Designing a minibinder against a GFA family protein

Target, a GFA family protein from Pseudomonadota: MPSHQPLACACGQVRLTATGQPIATVECCCDSCRKAGAMLQSLPRAPEVLGPHGQTLFVMHRKDRVSIDAGHSMLRALRLSSRGGSRRVLAGCCNTPLFLEFSGGHWLSLYGLL

Starting binder, 84 residues: GPPFDEALLKEAVVRVTFHNGDTAVLRAARSARDPSKFVAAVVLTDARTGREREFDVEISVRPAKSTLHAVFEAVWRVYREHIQ

The target site includes a strand from Ile23 to Cys28, a loop leading into a helix at Asp31, and a hydrophobic face bearing Phe58, Met60, Leu100, Phe102 and Trp107. The binder pairs its first strand with the target's strand and lays its helix across that face. All structures and outcomes here are computed predictions, untested by experiment. Each trial mutates the best design so far, called the incumbent.

Trial 1. What do Val13→Ser and Val14→Leu do in the binder's first strand?

Prediction: The modelled interface is about as good as before, so the incumbent stays. Ser13 keeps the backbone hydrogen bond to target Cys29 but loses contact with Cys30, while the longer Leu14 reaches target Val26 as well as Cys28. Loss and gain may cancel.

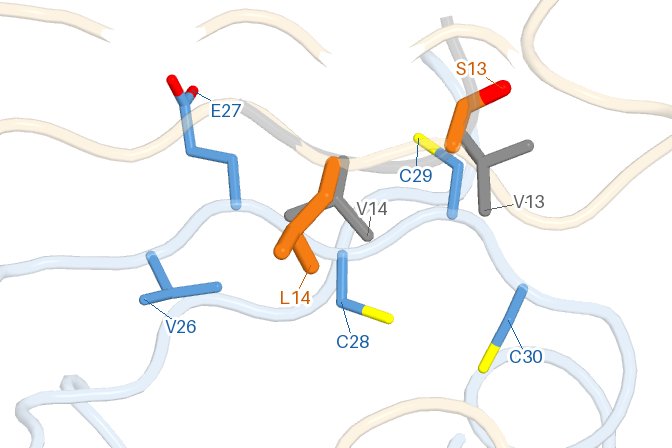
Val13→Ser and Val14→Leu, with old side chains gray, new ones orange and target Val26 to Cys30 blue. Here and below, any dashes link polar atoms that lie close in one sampled model; some don't hold up in repeat predictions, and the text doesn't count them.

Trial 2. What about Val13→Tyr, paired with Ala64→Asn in a binder loop?

Prediction: Little changes, and neither is kept. Tyr13 rests against target Cys29 instead of Cys30. Both positions retain their backbone hydrogen bonds, to target Cys29 and Gly85 respectively, and such bonds need no particular side chain.

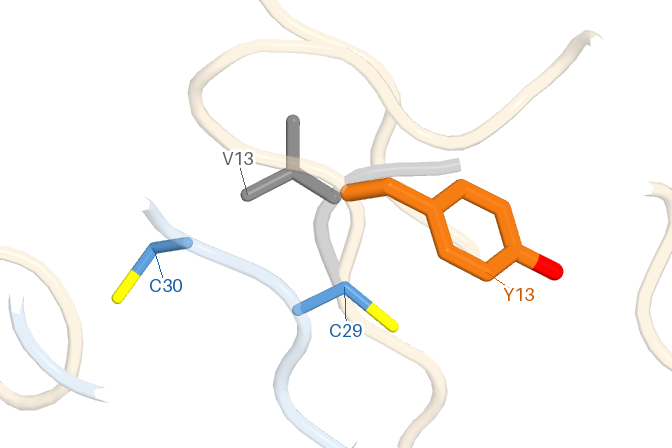
Val13→Tyr beside target Cys29 and Cys30.

Trial 3. How does Leu9→Glu fare in the binder's N-terminal loop?

Prediction: The modelled interface improves, and Glu9 is carried forward. Leucine touched target His53. Glutamate instead lies against target Cys30 and Asp31, hydrogen bonding to Ser32 and the backbone of Asp31 and Ser32. A carboxylate suits the free backbone NH groups at the start of a helix, which probably outweighs repulsion from Asp31.

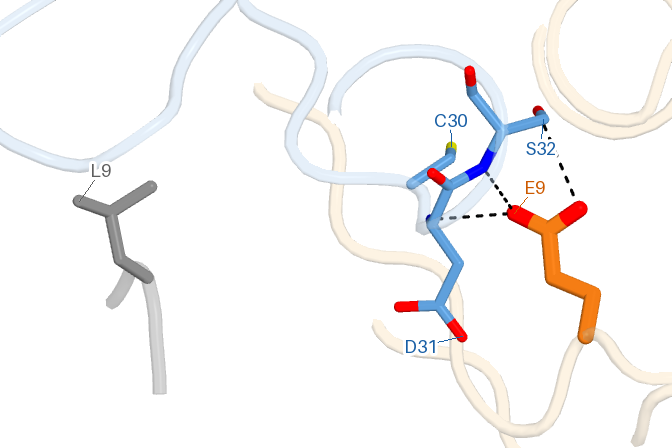
Leu9→Glu near target Cys30, Asp31 and Ser32, with the old binder laid onto the new pose.

Trial 4. What follows from Pro63→Tyr, in the loop before the binder's helix?

Prediction: The modelled interaction holds level, and proline stays. Pro63 only grazed target Gly84, and tyrosine finds no lasting partner. At target Gly85, a contact from binder Lys65 replaces the hydrogen bond from binder Ala64.

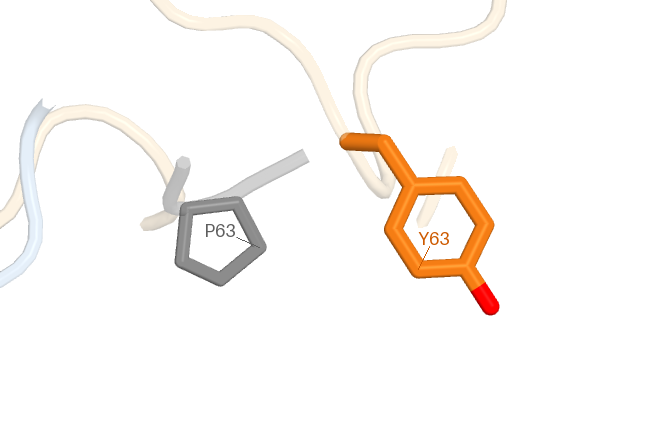
Pro63→Tyr, with the old binder laid onto the new pose.

Trial 5. What happens with Leu8→Asn in the binder's N-terminal loop, Thr23→Arg in its second strand and Leu68→Met in its helix?

Prediction: The design is more likely to bind, by the model, and all three join the incumbent. Flexible Met68 keeps leucine's contacts with target Cys28, Phe58 and Leu100 and adds Cys33 and Met60. Binder positions 8 and 23 stay off the interface. Elsewhere, binder Glu6 gains a hydrogen bond to target Ser32, and binder His19 a backbone one to target Ile23. No single mutation can be credited.

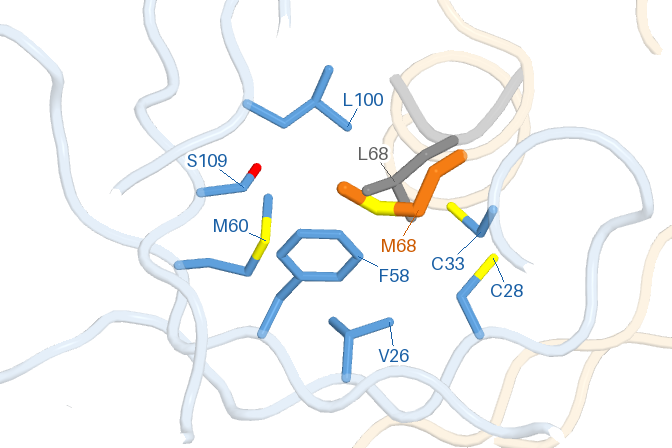
Leu68→Met among target Cys28, Cys33, Phe58, Met60 and Leu100.

Trial 6. Does His19→Tyr, just past the binder's first strand, make a difference?

Prediction: Hardly any, and His19 remains. Tyrosine still touches target Gln21 and keeps the backbone bond to Ile23. The hydrogen bond to Gln21 goes, as does a salt bridge from binder Asp5 to target Arg83, so neither seems essential.

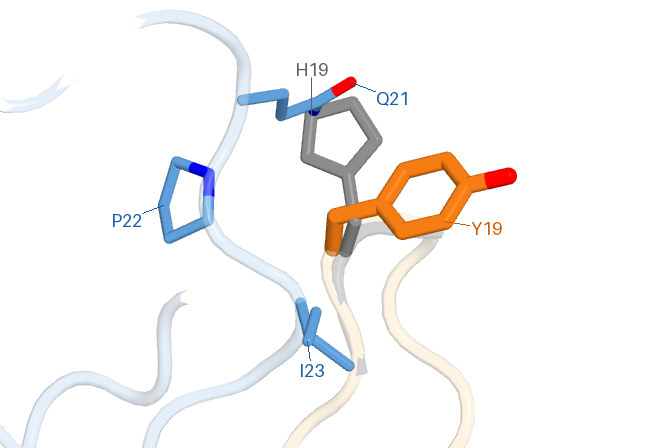
His19→Tyr beside target Gln21, Pro22 and Ile23.

Trial 7. How does the binder take the loop mutation Lys65→Arg?

Prediction: The modelled interface is essentially unchanged, and lysine stays. Both long, positive side chains lean on target Phe102, apparently doing the same job.

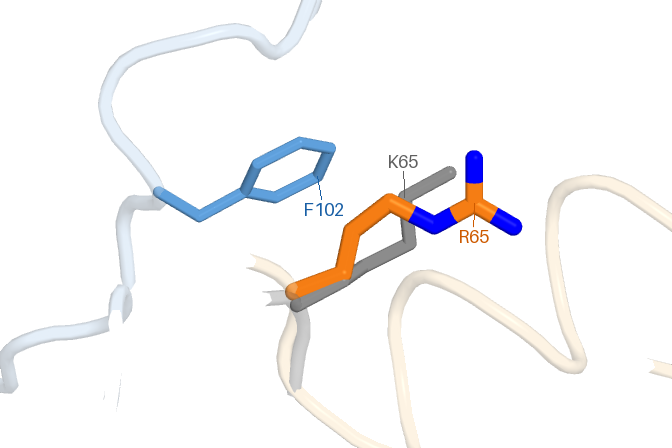
Lys65→Arg next to target Phe102.

Trial 8. What comes of Phe4→Leu and Glu6→Arg in the binder's N-terminal loop, plus Met68→Ile in its helix?

Prediction: The modelled interaction gets weaker, and the set is dropped. In the incumbent, Phe4 touches target Ser32, Lys35 and Leu80, and Glu6 hydrogen bonds to Ser32; both replacements disengage. Shorter, branched Ile68 loses target Phe58 and Leu100. The binder also loses its Asp5 salt bridge and part of Glu9's hold on target Ser32, so the cause could lie in several places.

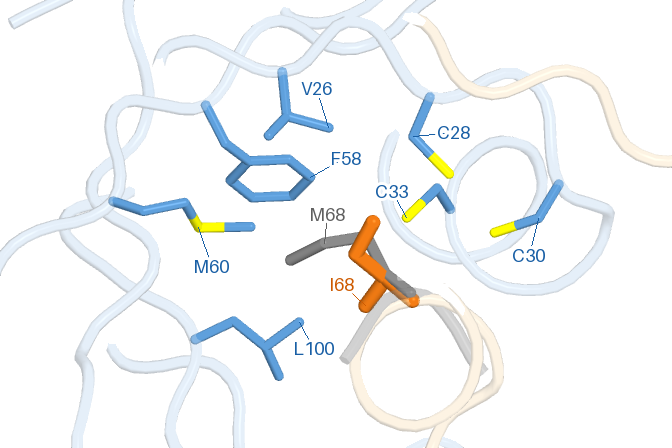
Met68→Ile among target Cys28, Cys33, Phe58, Met60 and Leu100.

Trial 9. What if Val13→Ser comes with the binder loop mutations Asn8→Asp and Ala32→Glu?

Prediction: Binding is about as likely, by the model, and the incumbent stands. Ser13 preserves the backbone bond to target Cys29, and neither loop position engages the target before or after. Binder Glu6 lets go of target Ser32 at no evident cost.

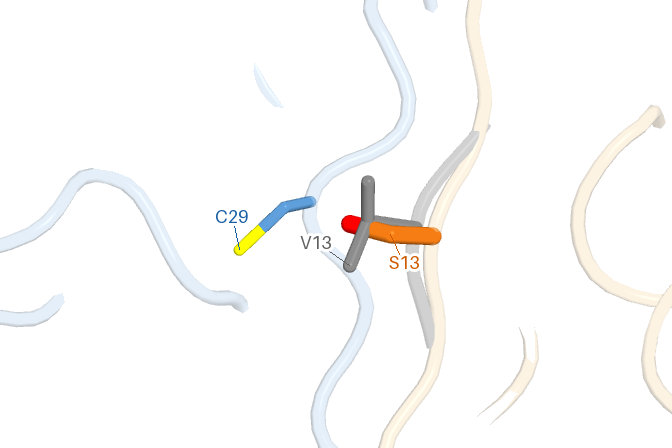
Val13→Ser beside target Cys29.

Trial 10. What does Lys10→Gly do in the binder's N-terminal loop?

Prediction: The modelled interface deteriorates, so Lys10 stays. Lysine only brushed target Asp31 and glycine has no stable contact, yet binder Phe4 loses target Ser32, Lys35 and Leu80. Glycine's flexibility may unsettle the loop that places Phe4.

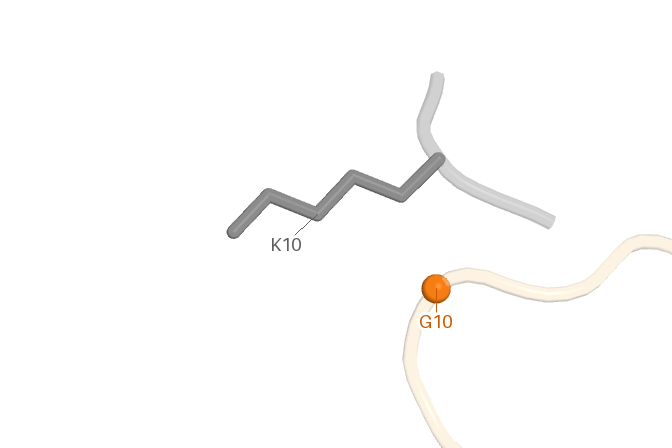
Lys10→Gly, with the old binder laid onto the new pose.

Trial 11. How does the neighboring charge reversal Glu9→Lys fare?

Prediction: Binding becomes less likely, by the model, and Glu9 is retained. Lysine scarcely reaches target Asp31 despite their opposite charges, and the hydrogen bonds to Asp31 and Ser32 vanish. Binder Phe4 also leaves its patch for target Cys29. Accepting hydrogen bonds seems to matter more here than complementing charge.

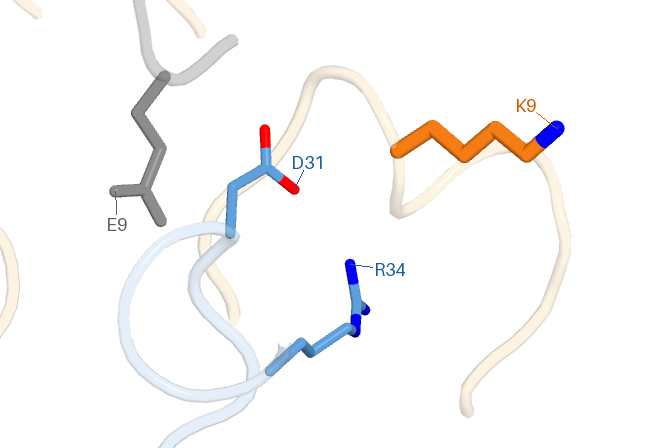
Glu9→Lys near target Asp31 and Arg34, with the old binder laid onto the new pose.

Trial 12. What do Met68→Leu and Glu73→Arg do in the binder's helix?

Prediction: The modelled interaction is about as strong, and neither is kept. Leu68 touches the same target residues as methionine, which cautions against crediting Met68 alone for trial 5. Arg73 rests on target Trp107, to which glutamate made a hydrogen bond.

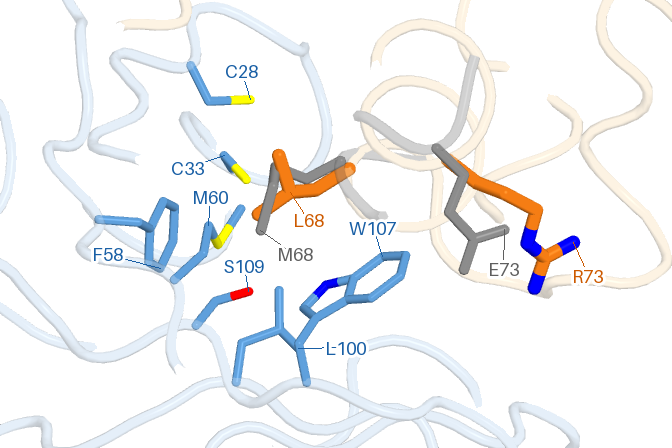
Met68→Leu and Glu73→Arg with target Cys28, Phe58, Met60, Leu100 and Trp107.

Trial 13. What about Thr67→Ser, early in the binder's helix?

Prediction: This weakens the modelled interaction, and Thr67 stays. Threonine sat against target Cys30, whereas serine, a methyl group smaller, only skims Ser32. Binder Asp5 and Glu6 also lose their bonds to target Arg83 and Ser32. Those bonds proved dispensable earlier, so lost packing or a looser helix start is the likelier cause.

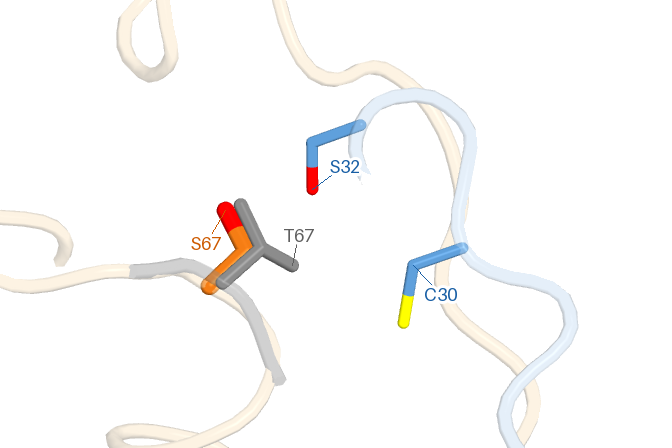
Thr67→Ser near target Cys30 and Ser32.

Trial 14. Does His69→Ile, in the same helix, change the outcome?

Prediction: The modelled interface comes out about even, leaving His69 in place. Isoleucine keeps target Leu100 and Phe102 but loses Glu101 and the hydrogen bond to Ser109. New hydrogen bonds from the backbone of binder Ala64 and Ser66 to target Ser86 may compensate.

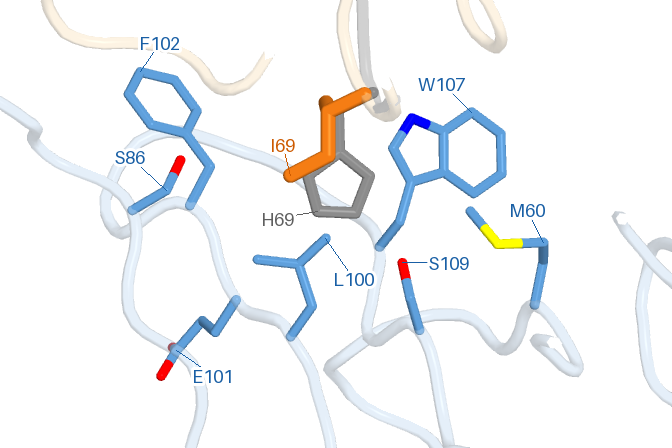
His69→Ile with target Ser86, Leu100, Glu101, Phe102 and Ser109.

Trial 15. What results from Thr17→Ile in the binder's first strand with Thr67→Pro in its helix?

Prediction: The modelled interaction gets stronger, and both enter the incumbent. Ile17 keeps the backbone bond to target Thr25, while Pro67 gives up target Cys30 and finds no other partner. The pose shifts, bringing binder Met68 onto target Cys30 and Ser32, and binder His19 against target Ile23. Isoleucine suits strands, and proline may stiffen a helix start where serine would not, but their effects cannot be separated.

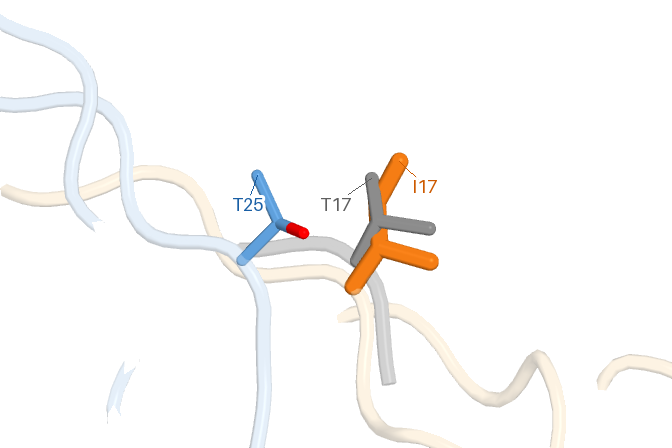
Thr17→Ile beside target Thr25.

Trial 16. How does Phe4→Asn in the binder's N-terminal loop fare with Met68→His and Glu73→Arg in its helix?

Prediction: The modelled interface is much the same, and the incumbent stands. Asn4 loses phenylalanine's contacts with target Asp31, Ser32, Lys35 and Leu80. His68 keeps target Cys30, Ser32 and Phe102, trading Arg88 for Cys33. Arg73 stays on target Trp107 and adds hydrogen bonds to the backbone of Ser103 and Gly104, perhaps offsetting the losses.

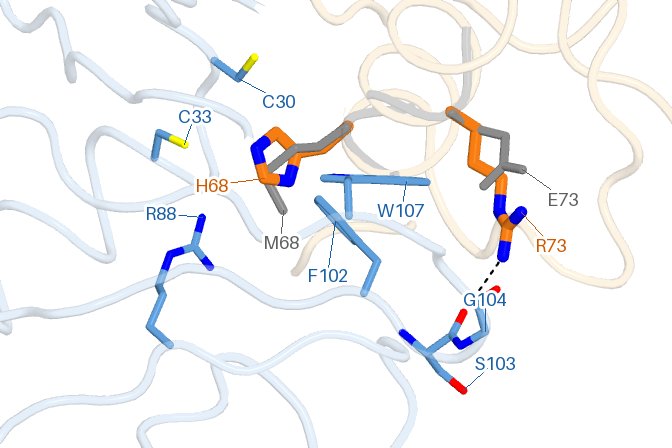
Met68→His and Glu73→Arg with target Cys30, Cys33, Arg88, Phe102, Ser103, Gly104 and Trp107.

The best design comes from trial 15 and is far more likely to bind than the start, by the model. It carries Leu8→Asn, Leu9→Glu, Thr17→Ile, Thr23→Arg, Thr67→Pro and Leu68→Met.

Final binder: GPPFDEANEKEAVVRVIFHNGDRAVLRAARSARDPSKFVAAVVLTDARTGREREFDVEISVRPAKSPMHAVFEAVWRVYREHIQ

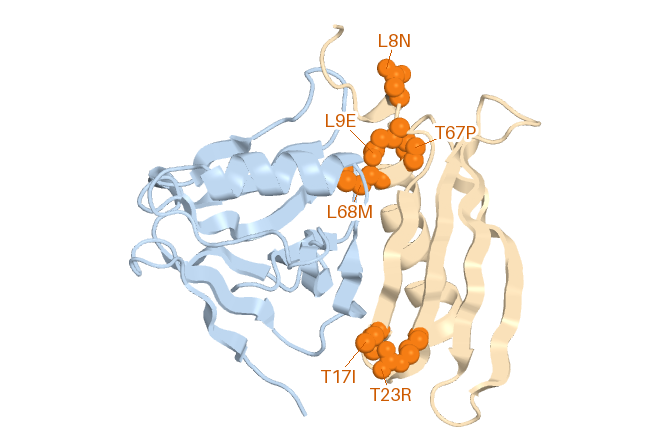
The final complex, with the target pale blue, the binder pale orange and the mutated side chains as orange spheres.

The predictions favor a binder that pairs its backbone at positions 15, 17 and 19 with target Glu27, Thr25 and Ile23, and tolerate several side chains at nearby position 13. The binder's helix covers the hydrophobic face with large side chains, notably Phe72 and Trp76, though neither was varied. Methionine or leucine serves at binder position 68, and Pro67 is favored in company with Ile17.

The clearest predicted preference is for a hydrogen bond acceptor, glutamate, at binder position 9, facing target Asp31 and Ser32. An aromatic ring at binder position 4 may help, although one combination does without it. The predictions disfavor lysine at binder position 9, glycine at 10, serine at 67, and the combination of Leu4, Arg6 and Ile68.